A phenylalanine on the first strand of the bacterial toxin HigB-2 lies at the centre of this site, where a nanobody pairs with the strand and leans against a neighbouring helix.

Target sequence: MEFIETPTFTCMITALLADDEYLGLQTVLVQDPSCGDVIKNGGGIRKMRYAAQGRGKSGGIRVIYYWIKDEHQIYTLVAYPKARKDTLSDREVAILREFVKEL

Starting nanobody: QWQLVESGGGLVQAGGSLRLSCTASGFSLSDYSVGWYRQTAGNEREWVAWITYKGSTYYADSVKGRFTISRDNAKNTVYLQMNSLKPEDTAVYYCAALQKRRPGAFRRIYWGQGTPVTVSS

Folding the sequences together gives this model.
Amino acid sequence: MEFIETPTFTCMITALLADDEYLGLQTVLVQDPSCGDVIKNGGGIRKMRYAAQGRGKSGGIRVIYYWIKDEHQIYTLVAYPKARKDTLSDREVAILREFVKEL
Amino acid sequence: QWQLVESGGGLVQAGGSLRLSCTASGFSLSDYSVGWYRQTAGNEREWVAWITYKGSTYYADSVKGRFTISRDNAKNTVYLQMNSLKPEDTAVYYCAALQKRRPGAFRRIYWGQGTPVTVSS
């Protein structure tokens, strides 16, 4: 499995998780790349929820990603804390849809 | 095409030693930090050891003093020397390579397919 982080994702994830917590998230995705919910009108992008151990209900994060099954690739696009926002706007979804079209 | 391949697993008696290799092709490990993880059936993957692209090493408490991680960039390989093996060390061992951060660049992480290790009593 190859993970490909956008520069935006790298910045966000390093502010949200320690490296060991982040690799814990990746073990979930390696074992079940379909674990995230497909985002409506997102062109196949998915949203997963992840909470590192010891975090409360509001300590979870959201990860938006795109799985290319035939290439064994996961593009990690954005991450954000649940407390900041619950879902992407239609504009944010459209931007990510256009980005993954080129993949 | 890229590959990240673990090797050196097998069956060994308790108290014995094994050396695992994690070899990359299609990319250079010199800019990657590399970790070893292990998994038993029905459990989450457990972190074992880590070596940074600069050569700093870190270990889980359960393996400290028994396992040694090292890198040989000329051979594009990271090693895990496992000494004084216990039945509790029985697992599938995976390597993962995490590219160093570069502002404005895409960052790549590779996971291998795993190599099984069985430690019999």
């Amino acid at each position: 499995m190859e993970f490909i982080e956008t520069p935006t994702f790298t910045c966000m994830i390093t502010a949200l998780l320690a490296d060991d917590e982040y690799l814990g998230l990746q073990t979930v995705l390696v074992q079940d790349p379909s674990c995230g919910d497909v985002i409506k009108n997102g062109g196949g992008i998915r949203k997963m929820r992840y909470a590192a151990q010891g975090r409360g209900k509001s300590g979870g994060i959201r990860v938006i990603y795109y799985w290319i099954k035939d290439e064994h690739q996961i593009y990690t696009l954005v991450a954000y804390p649940k407390a900041r926002k619950d879902t992407l706007s239609d504009r944010e979804v459209a931007i990510l849809r256009e980005f993954v079209k080129e993949l | 095409q890229w590959q990240l391949v673990e090797s050196g697993g097998g069956l060994v008696q308790a108290g014995g030693s094994l050396r695992l290799s994690c070899t990359a092709s299609g990319f250079s490990l010199s800019d990657y930090s590399v970790g070893w993880y292990r998994q038993t059936a029905g459990n989450e993957r457990e972190w074992v050891a880590w070596i940074t692209y600069k050569g700093s090493t870190y270990y889980a408490d359960s393996v400290k003093g028994r396992f040694t991680i090292s890198r040989d960039n000329a051979k594009n390989t990271v090693y895990l020397q496992m000494n004084s093996l216990k039945p509790e060390d029985t697992a599938v061992y995976y390597c993962a390579a995490l590219q160093k951060r570069r502002p404005g660049a895409f960052r790549r992480i590779y996971w291998g397919q795993g190599t099984p290790v069985t430690v019999s009593s």

Residues are numbered sequentially along each chain, not by an antibody scheme. The binder's Arg107 and Ile109 in CDR3, and Trp111 just beyond it, form backbone hydrogen bonds with the target's Glu5, Phe3 and Met1, respectively. All structures and binding changes here are computed predictions, not observations. Each mutation is made in the best nanobody so far, the incumbent, and judged against it.

## Arg108→Ser

The binder's Arg108 forms a salt bridge with target Glu2 and rests against target Ile4. What happens with serine in its place?

Predicted affinity falls sharply. Ser108 only grazes the target's Glu2 and Phe3, and is probably too small to cover this stretch of strand around Ile4.

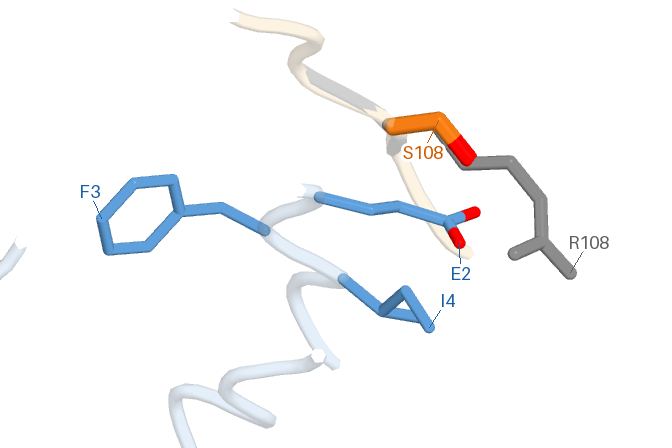
Arg108→Ser beside target Glu2, Phe3 and Ile4, with the old side chain gray, the new one orange and target residues blue. The close-ups each come from a single predicted structure, whose polar contacts are dashed; the description keeps to bonds found in a majority of the models.

## Tyr58→Lys

Tyr58, in the binder's CDR2, has no lasting contact with the target. Does a lysine here make any difference?

The mutant ranks better and becomes the incumbent. Lys58 has no stable partner in this model either, so direct contacts do not explain the gain.

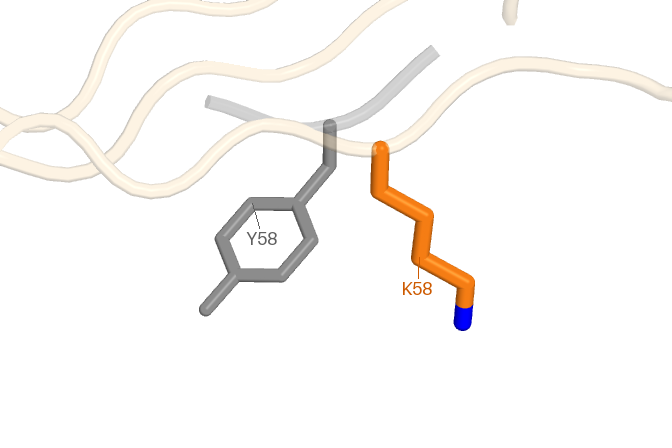
Tyr58→Lys, with no target residue near enough to be drawn.

## Arg107→Lys

The side chain of binder Arg107 lies against target Glu5 and Thr10 and makes a salt bridge with the glutamate. How does lysine compare?

It is predicted to bind far worse. The backbone bond and some contact with Glu5 survive, but the salt bridge and Thr10 contact disappear, and binder Arg101 leaves target Thr14. Positive charge alone seems insufficient without arginine's reach and broad, hydrogen-bonding tip.

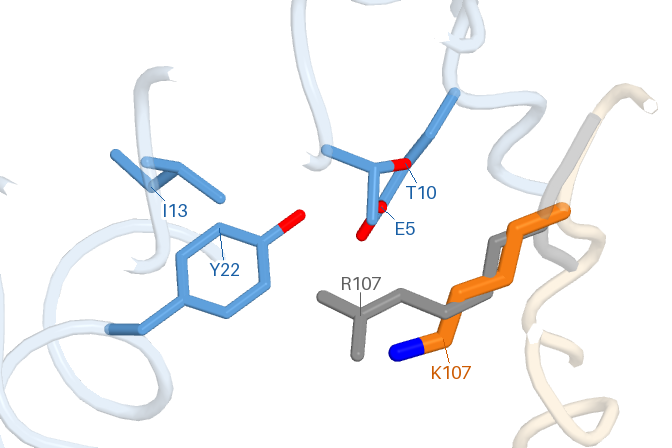
Arg107→Lys with target Glu5, Thr10, Ile13 and Tyr22.

## Ile109→Leu

Binder Ile109 nestles among the target's Phe3, Glu5 and Gln26. What comes of swapping it for its isomer, leucine?

The mutation is predicted to be harmless, without displacing the incumbent. Leu109 keeps its hold on Phe3 and Gln26 and trades Glu5 for target Leu23. That new contact may offset losses elsewhere: binder Trp111's hydrogen bond to Gln26 and binder Arg101's contact with target Thr14.

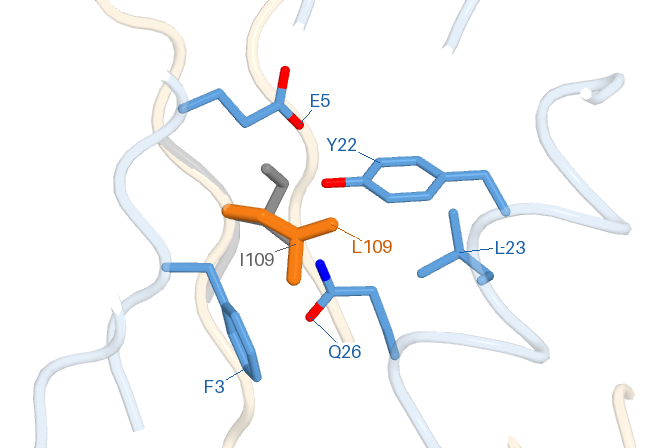
Ile109→Leu among target Phe3, Glu5, Leu23 and Gln26.

## Ile109→Arg

What if the same isoleucine, touching target Phe3, Glu5 and Gln26, becomes arginine?

This mutant ranks far worse. It has no reliably modelled position on the target, so its contacts are unknown. A long, charged side chain plausibly fits poorly in the partly hydrophobic space between strand and helix.

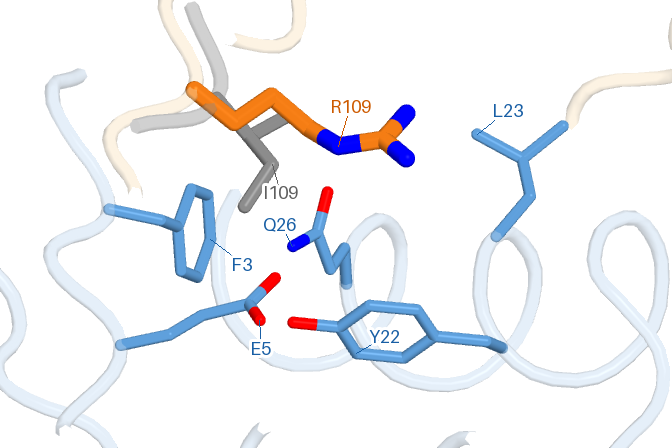
Ile109→Arg with target Phe3, Glu5, Leu23 and Gln26.

## Ile109→Met

Methionine is hydrophobic, flexible and unbranched. How does it fare in place of binder Ile109, next to target Phe3, Glu5 and Gln26?

Predicted affinity falls. Met109 touches target Leu23 and Gln26 and keeps the backbone bond to Phe3, but no longer nestles against that residue. Binder Trp111 also loses its hold on Leu23 and Gln26. Leucine retains the snug fit with Phe3, so losing it may be what matters.

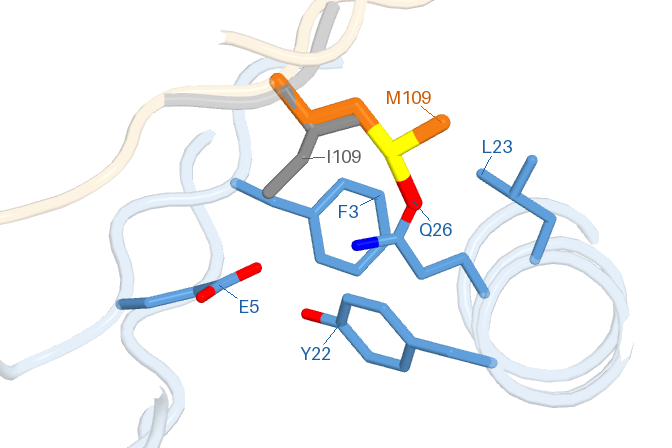
Ile109→Met near target Phe3, Tyr22, Leu23 and Gln26.

## Arg108→Ile

Binder Arg108 pairs its charge with target Glu2 and covers target Ile4. What does isoleucine do here?

The mutant ranks about the same, and arginine stays. Ile108 still covers Ile4, although the salt bridge is gone, as is binder Tyr110's hydrogen bond to Glu2. Set beside the serine result, this suggests that nonpolar bulk against Ile4 can suffice without the charge.

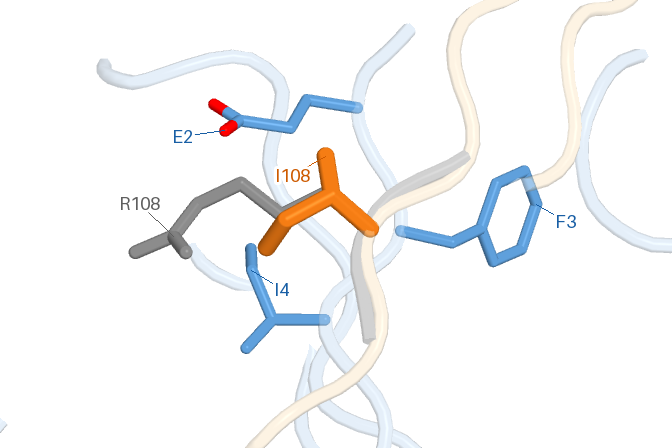
Arg108→Ile alongside target Glu2, Phe3 and Ile4.

## Arg101→Thr

In the incumbent, CDR3's Arg101 touches target Thr10 and Thr14 and forms a salt bridge with target Asp19. What follows when it becomes threonine?

The mutation is predicted to be helpful, and it joins Lys58 in the new incumbent. Thr101 keeps only the Thr10 contact, so the contacts give no clear reason. A short side chain may cost less to immobilize, or leave its neighbours more room.

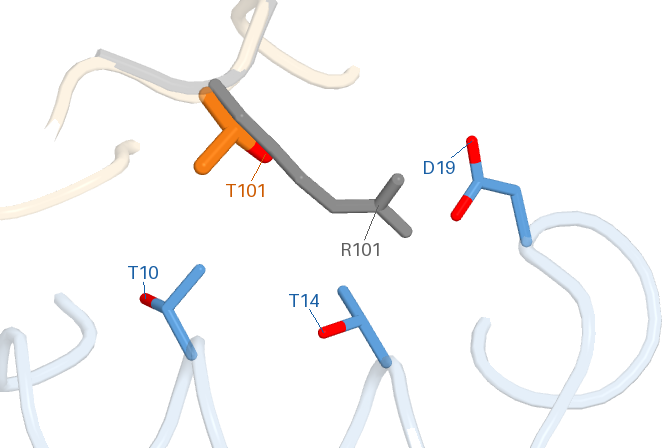
Arg101→Thr with target Thr10, Thr14 and Asp19.

## Ala105→Arg

Ala105, in the binder's CDR3, just brushes target Glu5 and Pro7. Does arginine change anything?

Predicted affinity holds roughly level, and alanine is retained. Arg105 only skims Pro7 and makes no salt bridge with Glu5, probably because it points mostly into solvent.

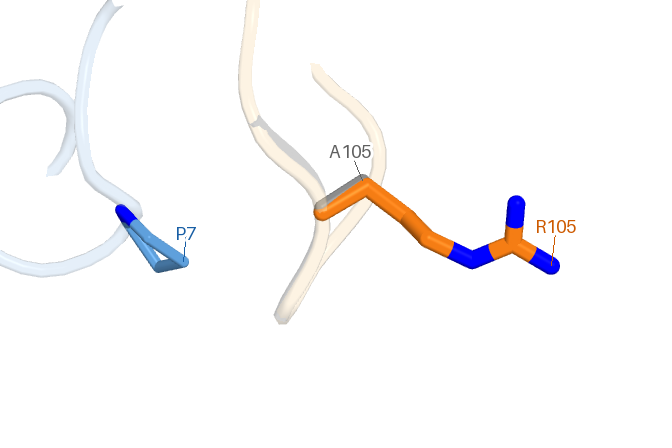
Ala105→Arg near target Pro7.

## Arg107→Thr

Binder Arg107 engages target Glu5 through both backbone and side chain, and also meets target Thr10. How does threonine, a common strand residue, perform?

It ranks worse. Thr107 keeps the backbone bond and still touches Glu5, but lacks the salt bridge and Thr10 contact, which likely contributes. Other contacts present in the incumbent also go: binder Trp50 with target Leu23, binder Leu98 with target Asp19, and a salt bridge that binder Lys58 now makes with target Asp20.

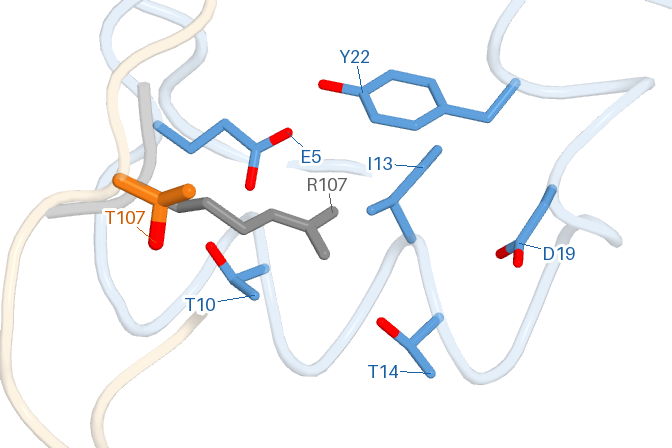
Arg107→Thr with target Glu5, Thr10, Thr14 and Asp19.

## Arg107→Val

Valine has threonine's shape without the hydroxyl. What is its effect in place of binder Arg107, the partner of target Glu5 and Thr10?

The mutation is predicted to be very harmful. Val107 stays bonded to the Glu5 backbone, but again the salt bridge and Thr10 contact are missing, probably a shared cause. Binder Trp111 also parts from target Leu23. Why valine fares worse than threonine is unclear.

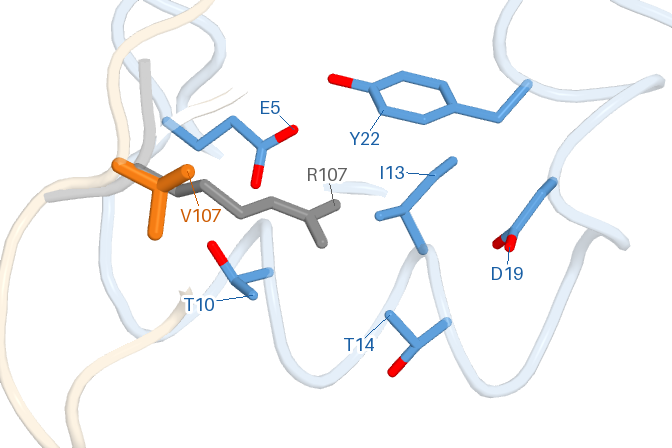
Arg107→Val beside target Glu5, Thr10, Ile13 and Asp19.

## Ile109→Met alongside Thr101

The incumbent now carries Thr101, while its Ile109 still touches target Phe3, Glu5 and Gln26. How does methionine at 109 fare in this setting?

Once more it is predicted to bind worse. Met109 again meets target Leu23 and Gln26 while giving up the close fit against Phe3. This time binder Lys58 and Leu98 lose target Asp20 and Asp19, respectively. Since the indirect losses differ between the methionine mutants, Phe3 is the likelier explanation.

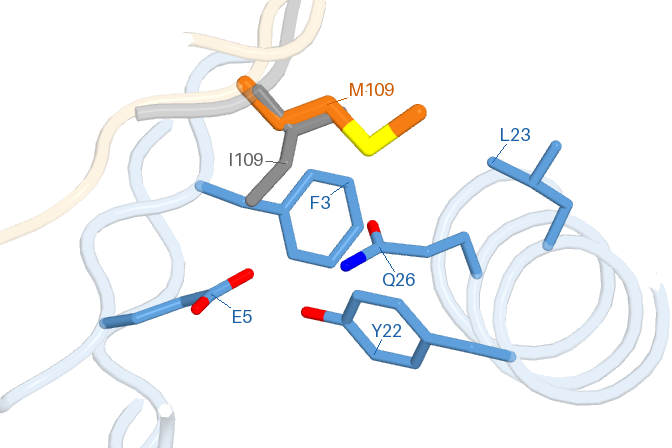
Ile109→Met among target Phe3, Glu5, Leu23 and Gln26.

## Gly104→Asn

Gly104, in the binder's CDR3, makes only glancing contact with target Pro7. What does an asparagine side chain do?

The ranking is essentially unchanged, so glycine remains. Asn104 touches Pro7 just as lightly, suggesting that the loop accepts the side chain but gains little from it.

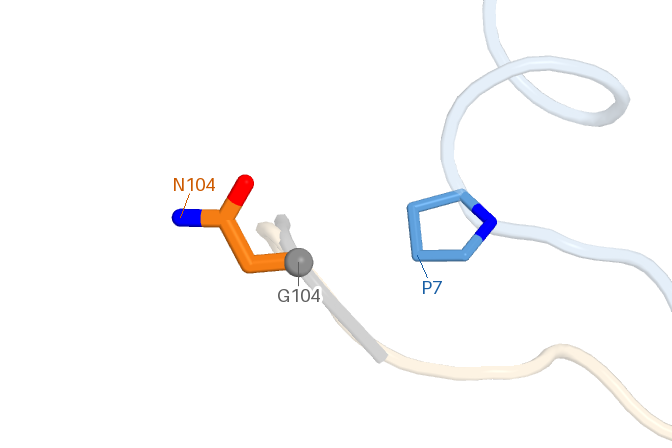
Gly104→Asn next to target Pro7.

## Arg107→Tyr

Tyrosine, like arginine, is large with a flat, polar end. What happens when it replaces binder Arg107 against target Glu5 and Thr10?

Predicted affinity falls steeply. The modelled complex is too uncertain to read contacts from. Tyrosine cannot form the salt bridge with Glu5, and its rigid ring may also be hard to accommodate.

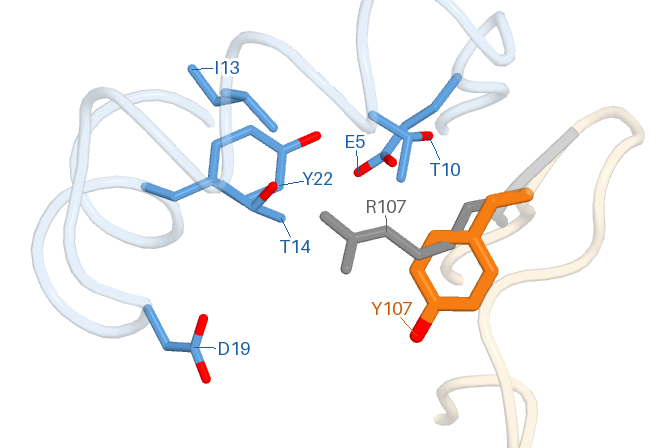
Arg107→Tyr with target Glu5, Thr10, Asp19 and Tyr22.

## Ile109→Thr

Binder Ile109 presents a wholly nonpolar side chain to target Phe3, Glu5 and Gln26. How does the smaller, more polar threonine compare?

The mutant is predicted to bind better and takes over as incumbent. Thr109 keeps the backbone bond, fits against target Phe3, Leu23 and Gln26, and adds a hydrogen bond to Gln26. Its compact, branched shape and hydroxyl probably suit this mixed surface. Elsewhere, binder Trp50 reaches target Asp20, binder Leu98 meets Leu23, and binder Arg107 gains a salt bridge with target Asp19, while binder Tyr110 loses its hydrogen bond to target Glu2.

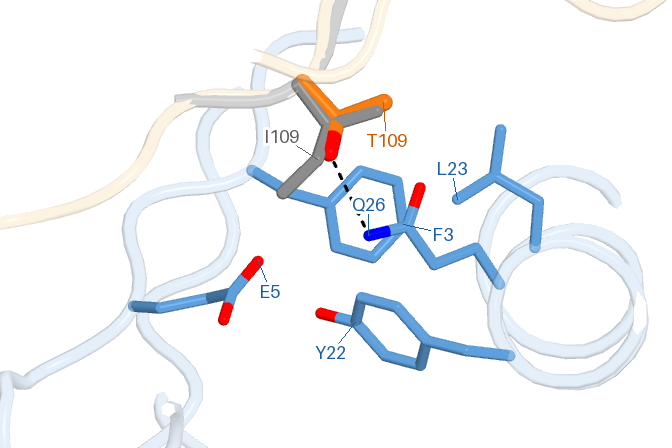
Ile109→Thr among target Phe3, Glu5, Leu23 and Gln26.

## Ala105→Leu

Binder Ala105 sits at the fringe of target Glu5 and Pro7. What does a larger hydrophobic residue, leucine, bring?

It ranks about level with the incumbent and is not kept. Like arginine, Leu105 merely grazes Pro7, so this position appears peripheral.

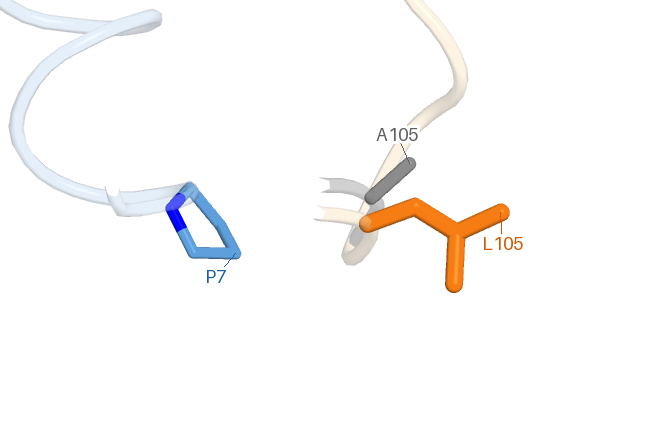
Ala105→Leu near target Pro7.

## What the predictions favor

The best design carries Tyr58→Lys/Arg101→Thr/Ile109→Thr. It ranks far better than the start, and its interface is modelled with confidence.

Final nanobody: QWQLVESGGGLVQAGGSLRLSCTASGFSLSDYSVGWYRQTAGNEREWVAWITYKGSTKYADSVKGRFTISRDNAKNTVYLQMNSLKPEDTAVYYCAALQKTRPGAFRRTYWGQGTPVTVSS

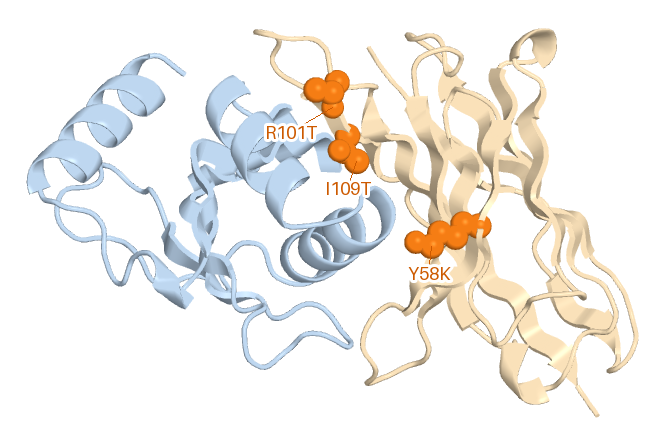
The final complex, with the target pale blue, the binder pale orange and the Tyr58→Lys/Arg101→Thr/Ile109→Thr side chains as orange spheres.

The predictions favor a binder whose positions 107, 109 and 111 pair with the target's first strand, flanked by aromatic side chains. Binder Phe106 covers target Ile4 through Pro7 and Phe99, and binder Trp111 spans target Phe3 and the helix from Leu23 to Val30, though neither is tested by mutation.

Position 107 calls for arginine, which bridges target Glu5 and Asp19. Position 108 needs enough bulk to cover target Ile4, from either arginine or isoleucine. Position 109 does best with threonine, which fits against target Phe3 and hydrogen-bonds to target Gln26. Farther out, threonine is preferred at 101 and lysine at 58, near target Asp20, while 104 and 105 are indifferent to the mutations tried.

The predictions argue against lysine, threonine, valine or tyrosine at 107, a side chain as small as serine at 108, and long ones such as methionine or arginine at 109.